The target is a GntR family transcriptional regulator from Bacillota.

Target sequence: MEILISYQSKDPIYIQIVSQIKKLVLDGKLKHGDSIPAMRSLAKDLNVSVITVQKAYEILRDEGFLNTVVGKGTFVEMPEMHDLKINQKANLITKIDETIKFAYINGFNSDEFLDLVNLQVKLFDDMRKEK

Starting nanobody (VHH), numbered sequentially along the chain: QVQLVESGGGSVQAGGSLRLSCAASGYAISKLNIGWFRQAPGKEREGVAALNNEVGTTYYADSVKGRFTVSLDNAKNTVYLQMNSLKPEDTALYYCAAFSVESDKDVVGDDFDYWGQGTQVTVSA

Modelled complex:
């Protein structure tokens, strides 16, 4: 599991851990049911306190990305997609708006933009399925 | 080096309570992560509760949440499992287990270094 800590980021370290694990799960690089490292093991690998990792894991568990089974371990879980989509829809719309504005300012019309979007979605989906 | 001795088991009617003790010797209980496990006849051993002593967090199996509580007495070097609202399906041999808080092992896993001999809990209908 690859997590990169930046001490130059304005985000607290536990937020950086949360964000990167969420991305790995949502990108399919961590799959439902995968084991996650013990808190102390990850803390050693990242050279951070165990309390920092505990805080990150608690947030991930509360948000539905981790599940703990006493006597078995802690595992990756996929949160309910309906709730995730509702919370992120406004954010996604904003990013789409920014991209549309960039395309139109630079001389792409609607048909050209939509063709590029379709192509890039297909390429991205093919890349995710390959590994 | 580390020895764990469970006590407090016995027979009780459904709805009753028992408190199990796990006394440690050879090491300070405050420096051990603790797990409680149980095994009923013909079944696999299952995790019941865990205490991460490094960060002060407790975990419980879904089947015992709200009924069982882990507590610690550092002066007696002992960890307790308070079991309330007991059900016949809680009947099992109960074990405490431990490993050093400095170990990289998972507290909610099953890979513990030290194990007690177990204490029998029997819950009659």

All structures and binding outcomes here are computational predictions, not measurements.

## Step 1: A28S, V55I

Together, A28S and V55I outperform the starting design in silico and give the new incumbent. In CDR2, V55 rests against target Q54, while the larger I55 also reaches target M39 and V50. CDR1 position 28 makes no lasting contact either way, so added hydrophobic packing is the likelier cause, though neither change is isolated.

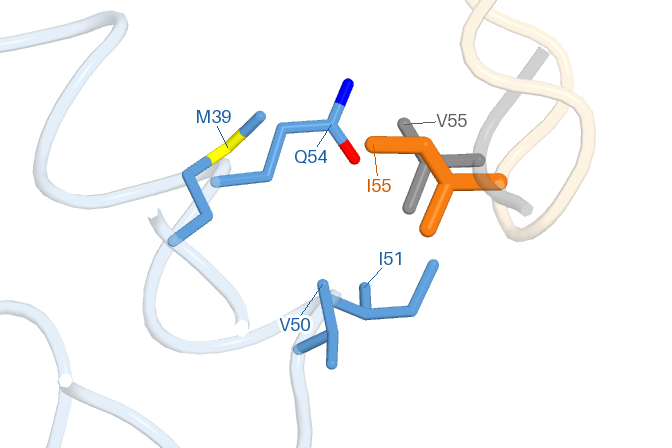
V55I, with the old side chain gray, the new one orange, and target M39, V50, I51 and Q54 blue. Here and below, any dashes link polar atoms that lie close in one sampled model; the text counts only contacts that most of the models share.

## Step 2: V108P

V108P is far inferior by the score and is dropped. In CDR3, V108 lies against target T68, V70 and G73 and forms backbone-to-backbone hydrogen bonds with target G71, K72 and G73. The variant cannot be placed reliably. Proline lacks an amide hydrogen and restricts the backbone, which probably disrupts this pairing.

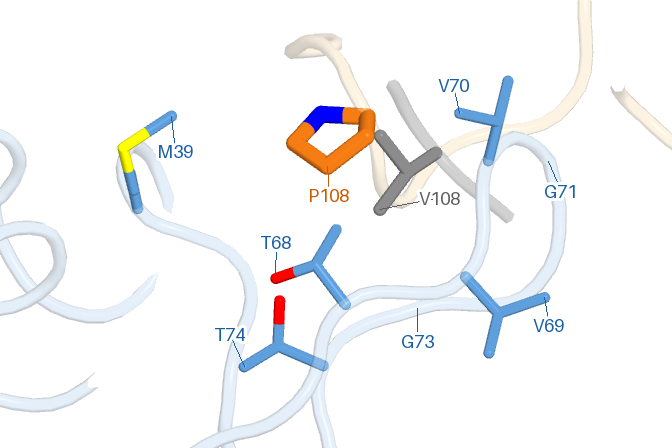
V108P beside target T68, V70, G71 and G73.

## Step 3: D110Q

D110Q leaves the score essentially level, so the incumbent stays. Either side chain only grazes target G71, suggesting that the charge here matters little. Binder D104 loses its packing against target S41 at no evident cost.

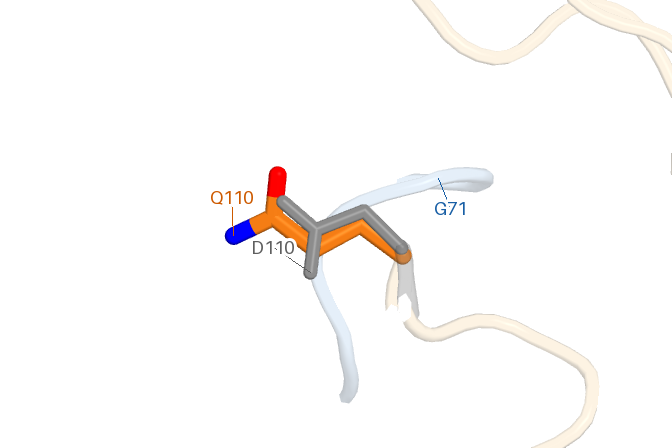
D110Q near target G71.

## Step 4: E102Y, S103T

E102Y with S103T is predicted to destabilize the complex severely and is discarded. Binder E102 has a backbone hydrogen bond with target R40, which S103 only brushes. The variant has no dependable binding geometry. Replacing an acid with a bulky ring beside arginine may be responsible, but the two changes are not separated.

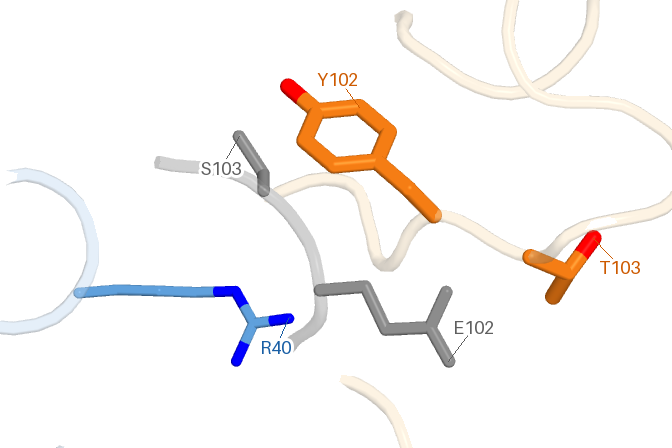
E102Y and S103T, overlaid on the incumbent's pose, near target R40.

## Step 5: D104N, D106E

The pair D104N and D106E underperforms badly in silico and is rejected. Binder D104 forms salt bridges with target R40 and K44, and D106 sits against target A38. No convincing pose remains. Asparagine keeps the size of aspartate but not its charge, a plausible cause, although the longer E106 could also interfere.

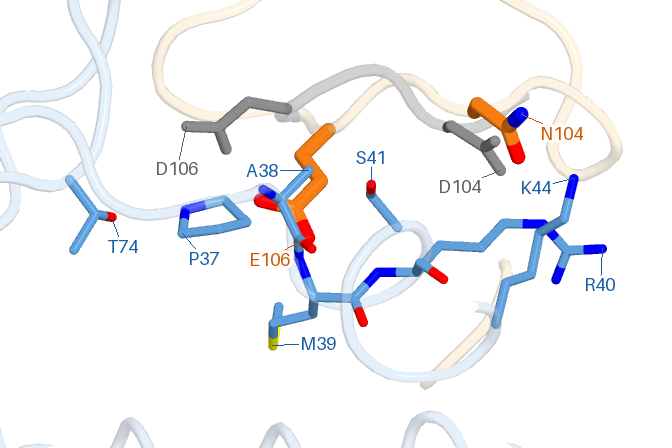
D104N and D106E, overlaid on the incumbent's pose, with target A38, R40, S41 and K44.

## Step 6: V108L

V108L is predicted to stabilize the complex and joins the incumbent. Leucine preserves the packing against target T68 and the backbone bonds to G71, K72 and G73. Packing with target V70 and G73 disappears, as does that between binder D104 and target S41. The contacts do not explain the gain.

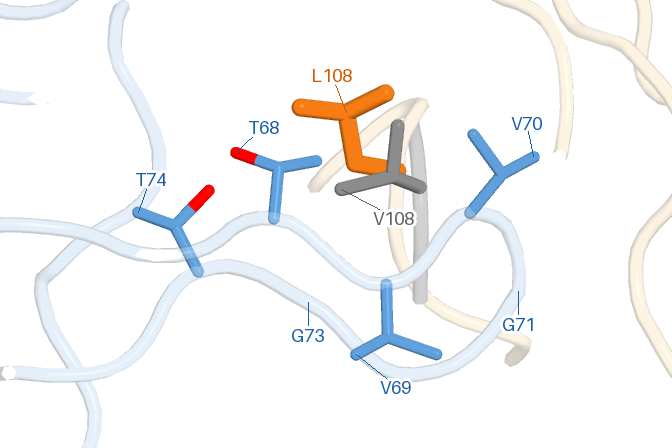
V108L beside target T68, V70, G71 and G73.

## Step 7: L108F, G109L

Combining L108F and G109L is inferior by the score, and neither is kept. F108 retains the backbone bonds and adds packing against target G73, while L109, like glycine, merely skims the target's G71–G73 loop. Binder D104 gains a backbone hydrogen bond with target S41, but framework F37 loses target G71. The extra bulk may shift how the nanobody sits.

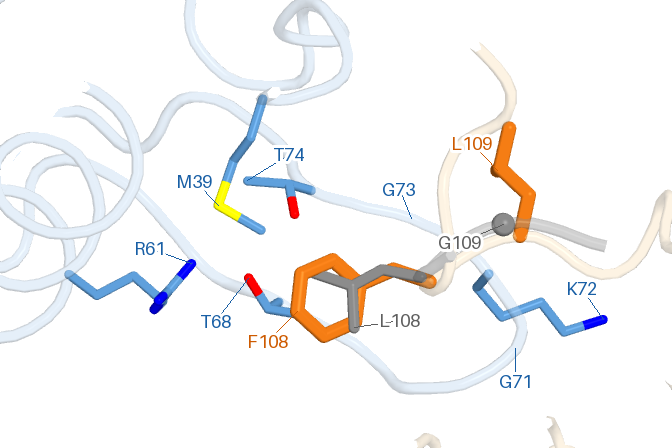
L108F and G109L with target T68, G71, K72 and G73.

## Step 8: L108F

L108F alone underperforms in silico, so leucine stays. The ring adds contacts with target M39 and G73 while the backbone bonds persist. More contact is therefore no guarantee of a better prediction, and this site may suit a flexible aliphatic side chain better than a rigid ring.

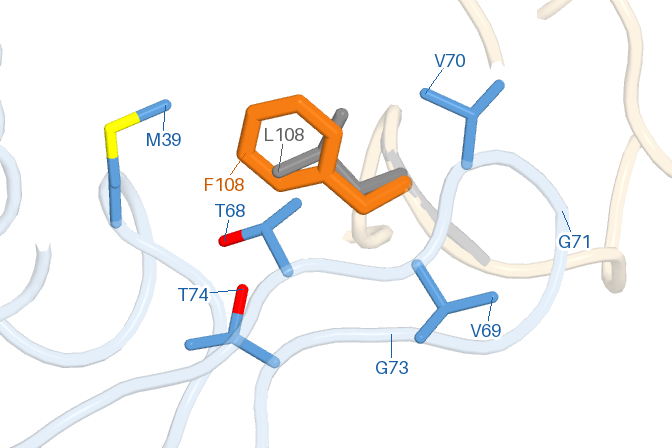
L108F beside target M39, T68 and G73.

## Step 9: D104Q, G109H

D104Q plus G109H is far inferior by the score and is set aside. No trustworthy pose emerges. Neutral glutamine cannot reproduce the salt bridges from binder D104 to target R40 and K44, and histidine may crowd the target loop that G109 lightly touches. Either could account for the loss.

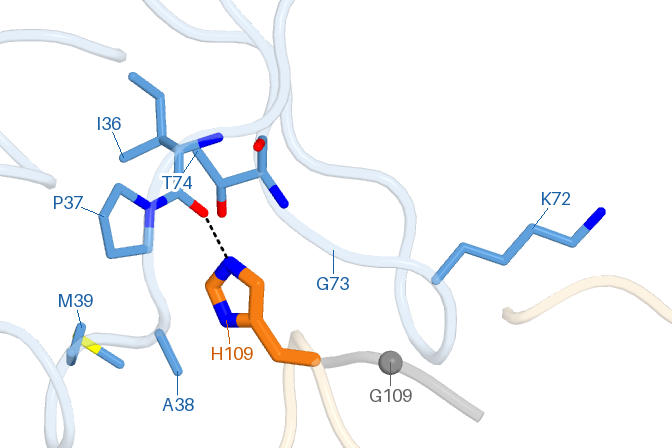
G109H with target P37, A38, M39, K72 and G73.

## Step 10: N52L, T57I

With N52L and T57I, the design is superior by the score and becomes the incumbent. In CDR2, L52 settles against target M39, which N52 hardly reaches, while I57 gives up threonine's hydrogen bond to target Q54. New packing also joins binder Y59 to target M39, binder E54 to target V50, and binder L108 to target G73. Better nonpolar cover for the methionine plausibly outweighs the lost bond, though the credit belongs to the pair.

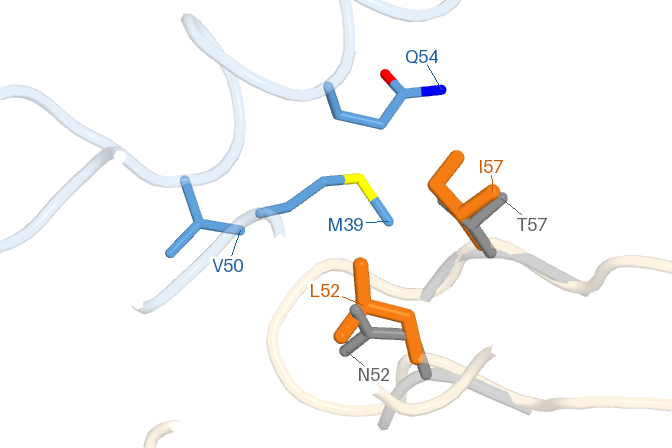
N52L and T57I with target M39, V50 and Q54.

## Step 11: E102D, L108F

E102D with L108F underperforms by a wide margin in silico and is dropped. D102 keeps the backbone hydrogen bond with target R40 and adds a salt bridge. F108 reaches target M39, while binder Y59 loses it. The ring may compete with Y59, but the contacts do not readily explain so large a loss.

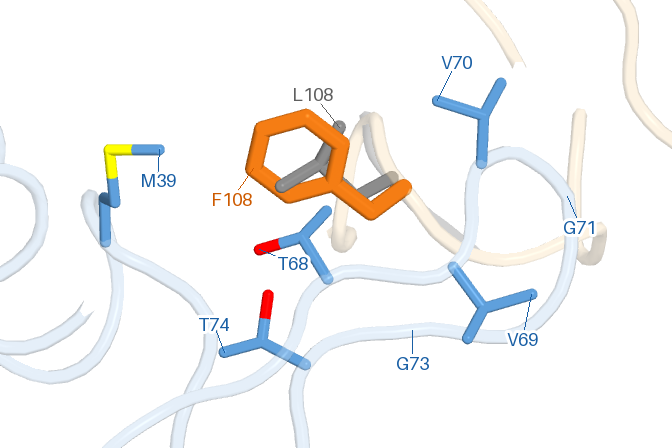
L108F among target M39, T68, V70 and G73.

## Step 12: D104L, D106E

A large destabilization is predicted for D104L with D106E, and the incumbent stands. The variant finds no reliable placement. Leucine offers no charge to target R40 and K44, the likely problem, although E106 again confounds the result by lengthening a side chain next to target A38.

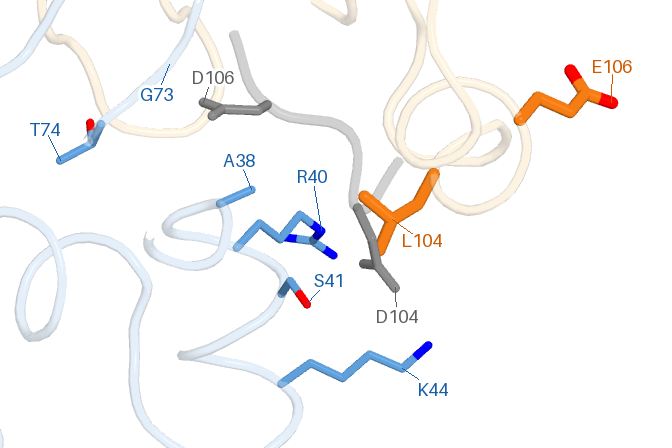
D104L and D106E, overlaid on the incumbent's pose, with target A38, R40 and K44.

## Step 13: A50P, E54S

A50P and E54S together are inferior by the score and are not retained. Binder P50 sits more snugly against target V70 than alanine does, but S54 loses glutamate's salt bridge to target R40 and its packing with target V50. Binder F37 and L108 also lose packing against target G71 and G73, respectively. These losses probably outweigh the new contact.

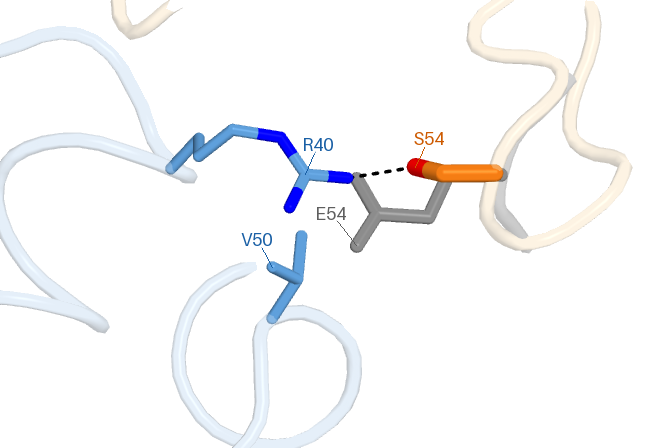
E54S near target R40 and V50.

## Step 14: G109L

On its own, G109L is predicted to destabilize the complex greatly, so glycine stays. G109 scarcely touches the target's G71–G73 loop, yet the variant has no credible pose. Glycine's small size or backbone freedom may help neighboring L108 pair with that loop. A pose survives with L109 in step 7, so the severity seems to depend on the surrounding sequence.

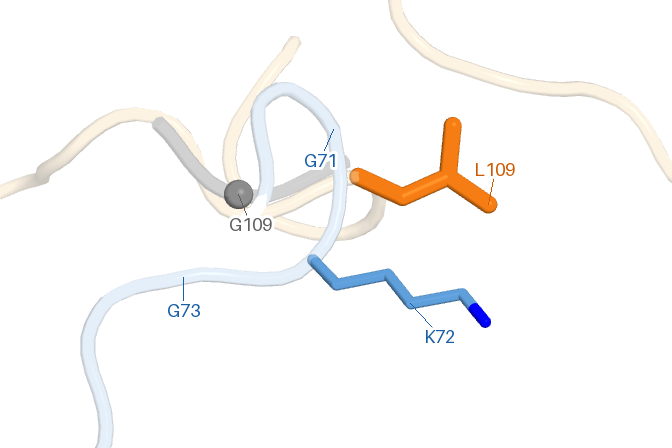
G109L, overlaid on the incumbent's pose, with target G71, K72 and G73.

## Step 15: D104I, L108F

D104I with L108F underperforms heavily in silico and is rejected. The variant cannot be positioned with confidence. F108 keeps its backbone bonds in earlier steps, so suspicion falls mainly on isoleucine, which cannot form salt bridges with target R40 and K44.

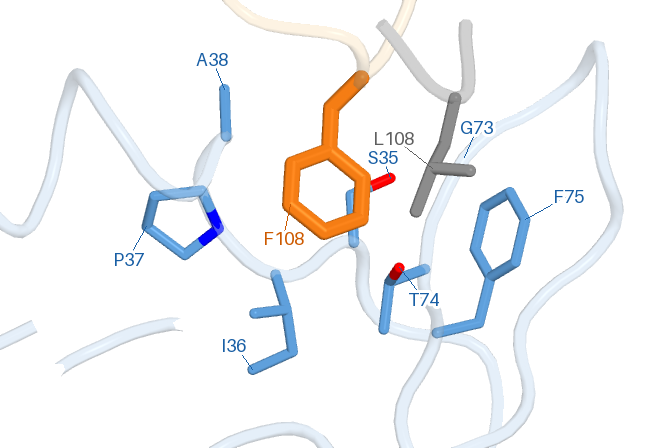
L108F, overlaid on the incumbent's pose, with target P37, A38, G73 and T74.

## Step 16: I55S, E102Y

By the score, I55S with E102Y is far inferior, and both are discarded. I55 nestles against target V50, I51 and Q54, whereas the small, polar serine keeps only I51. Y102 just grazes target R40, whose backbone hydrogen bond passes to binder V101. Binder D104 loses its salt bridge to R40, and L108 its packing against target G73. Both hydrophobic and charged contacts appear to suffer.

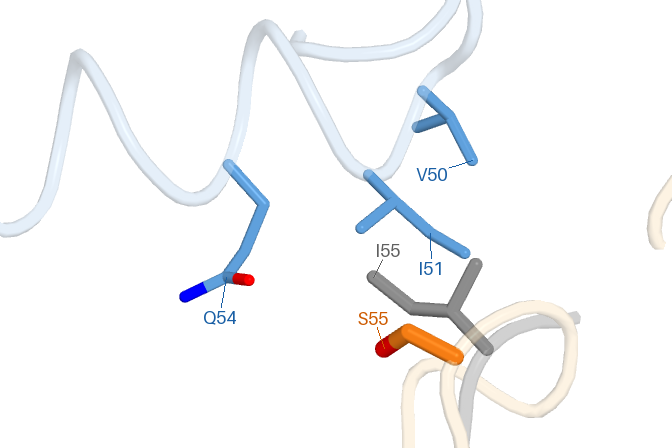
I55S beside target V50, I51 and Q54.

## Step 17: Y59H, E102T

Y59H and E102T are predicted to destabilize the complex sharply and are not adopted. In the incumbent, Y59 leans on target M39 and E102 has its backbone bond with target R40; the variant's placement is uncertain. A smaller, more polar ring may cover methionine poorly, and threonine removes negative charge near the arginine.

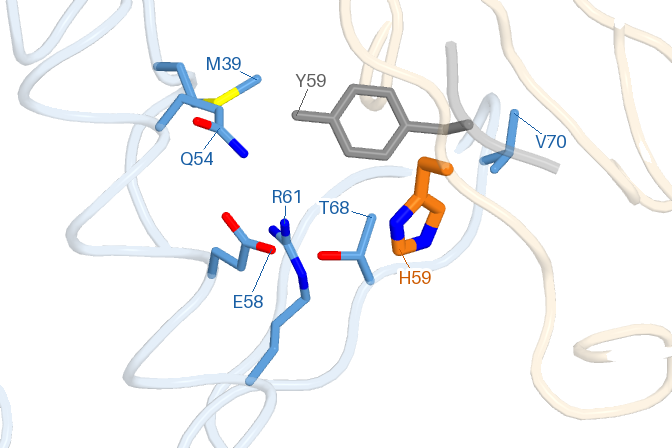
Y59H with target M39, Q54, E58 and R61.

## Step 18: V101L, K105E

V101L with K105E strongly underperforms in silico, leaving the incumbent in place. Binder V101 and K105 make only glancing contact with target R40 and A38, respectively, yet no reliable pose remains. Those contacts do not explain the result; altered CDR3 shape is one possibility.

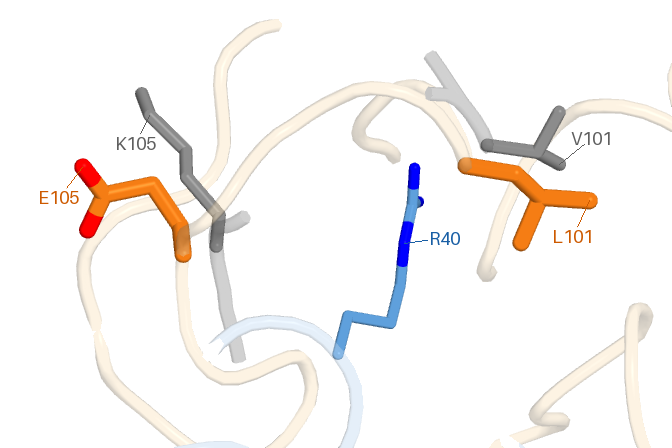
V101L and K105E near target R40.

## Overall best design

The incumbent from step 10 carries A28S, N52L, V55I, T57I and V108L. It is far superior to the start by the score, and its interface is confidently predicted.

Final sequence: QVQLVESGGGSVQAGGSLRLSCAASGYSISKLNIGWFRQAPGKEREGVAALLNEIGITYYADSVKGRFTVSLDNAKNTVYLQMNSLKPEDTALYYCAAFSVESDKDVLGDDFDYWGQGTQVTVSA

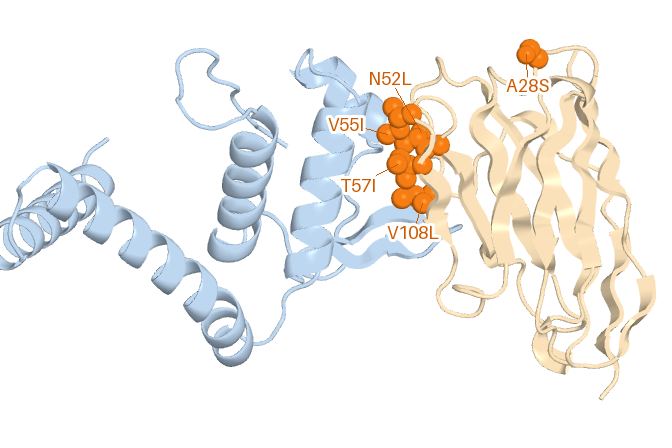
The final complex, with the target pale blue, the binder pale orange, and side chains that differ from the start as orange spheres.

## What the predictions favor

At target M39, V50 and I51, the predictions favor hydrophobic cover from CDR2: binder L52 and Y59 on the methionine, and I55 on the other two. At target R40 and K44 they favor acids, with binder E54 bridging to R40 and D104 to both. Binder E102 adds a backbone bond to R40, and D106 rests on target A38. These preferences all come from paired changes.

The target's G71–G73 loop is best served by backbone pairing at binder position 108, where leucine leads the residues tried, with glycine at 109 and framework F37 against target G71.

The predictions argue against proline or phenylalanine at 108, bulk at 109, and neutral replacements for E54 or D104. Every variant that alters E102 also fares much worse, and even CDR3 residues with little target contact can be costly to change.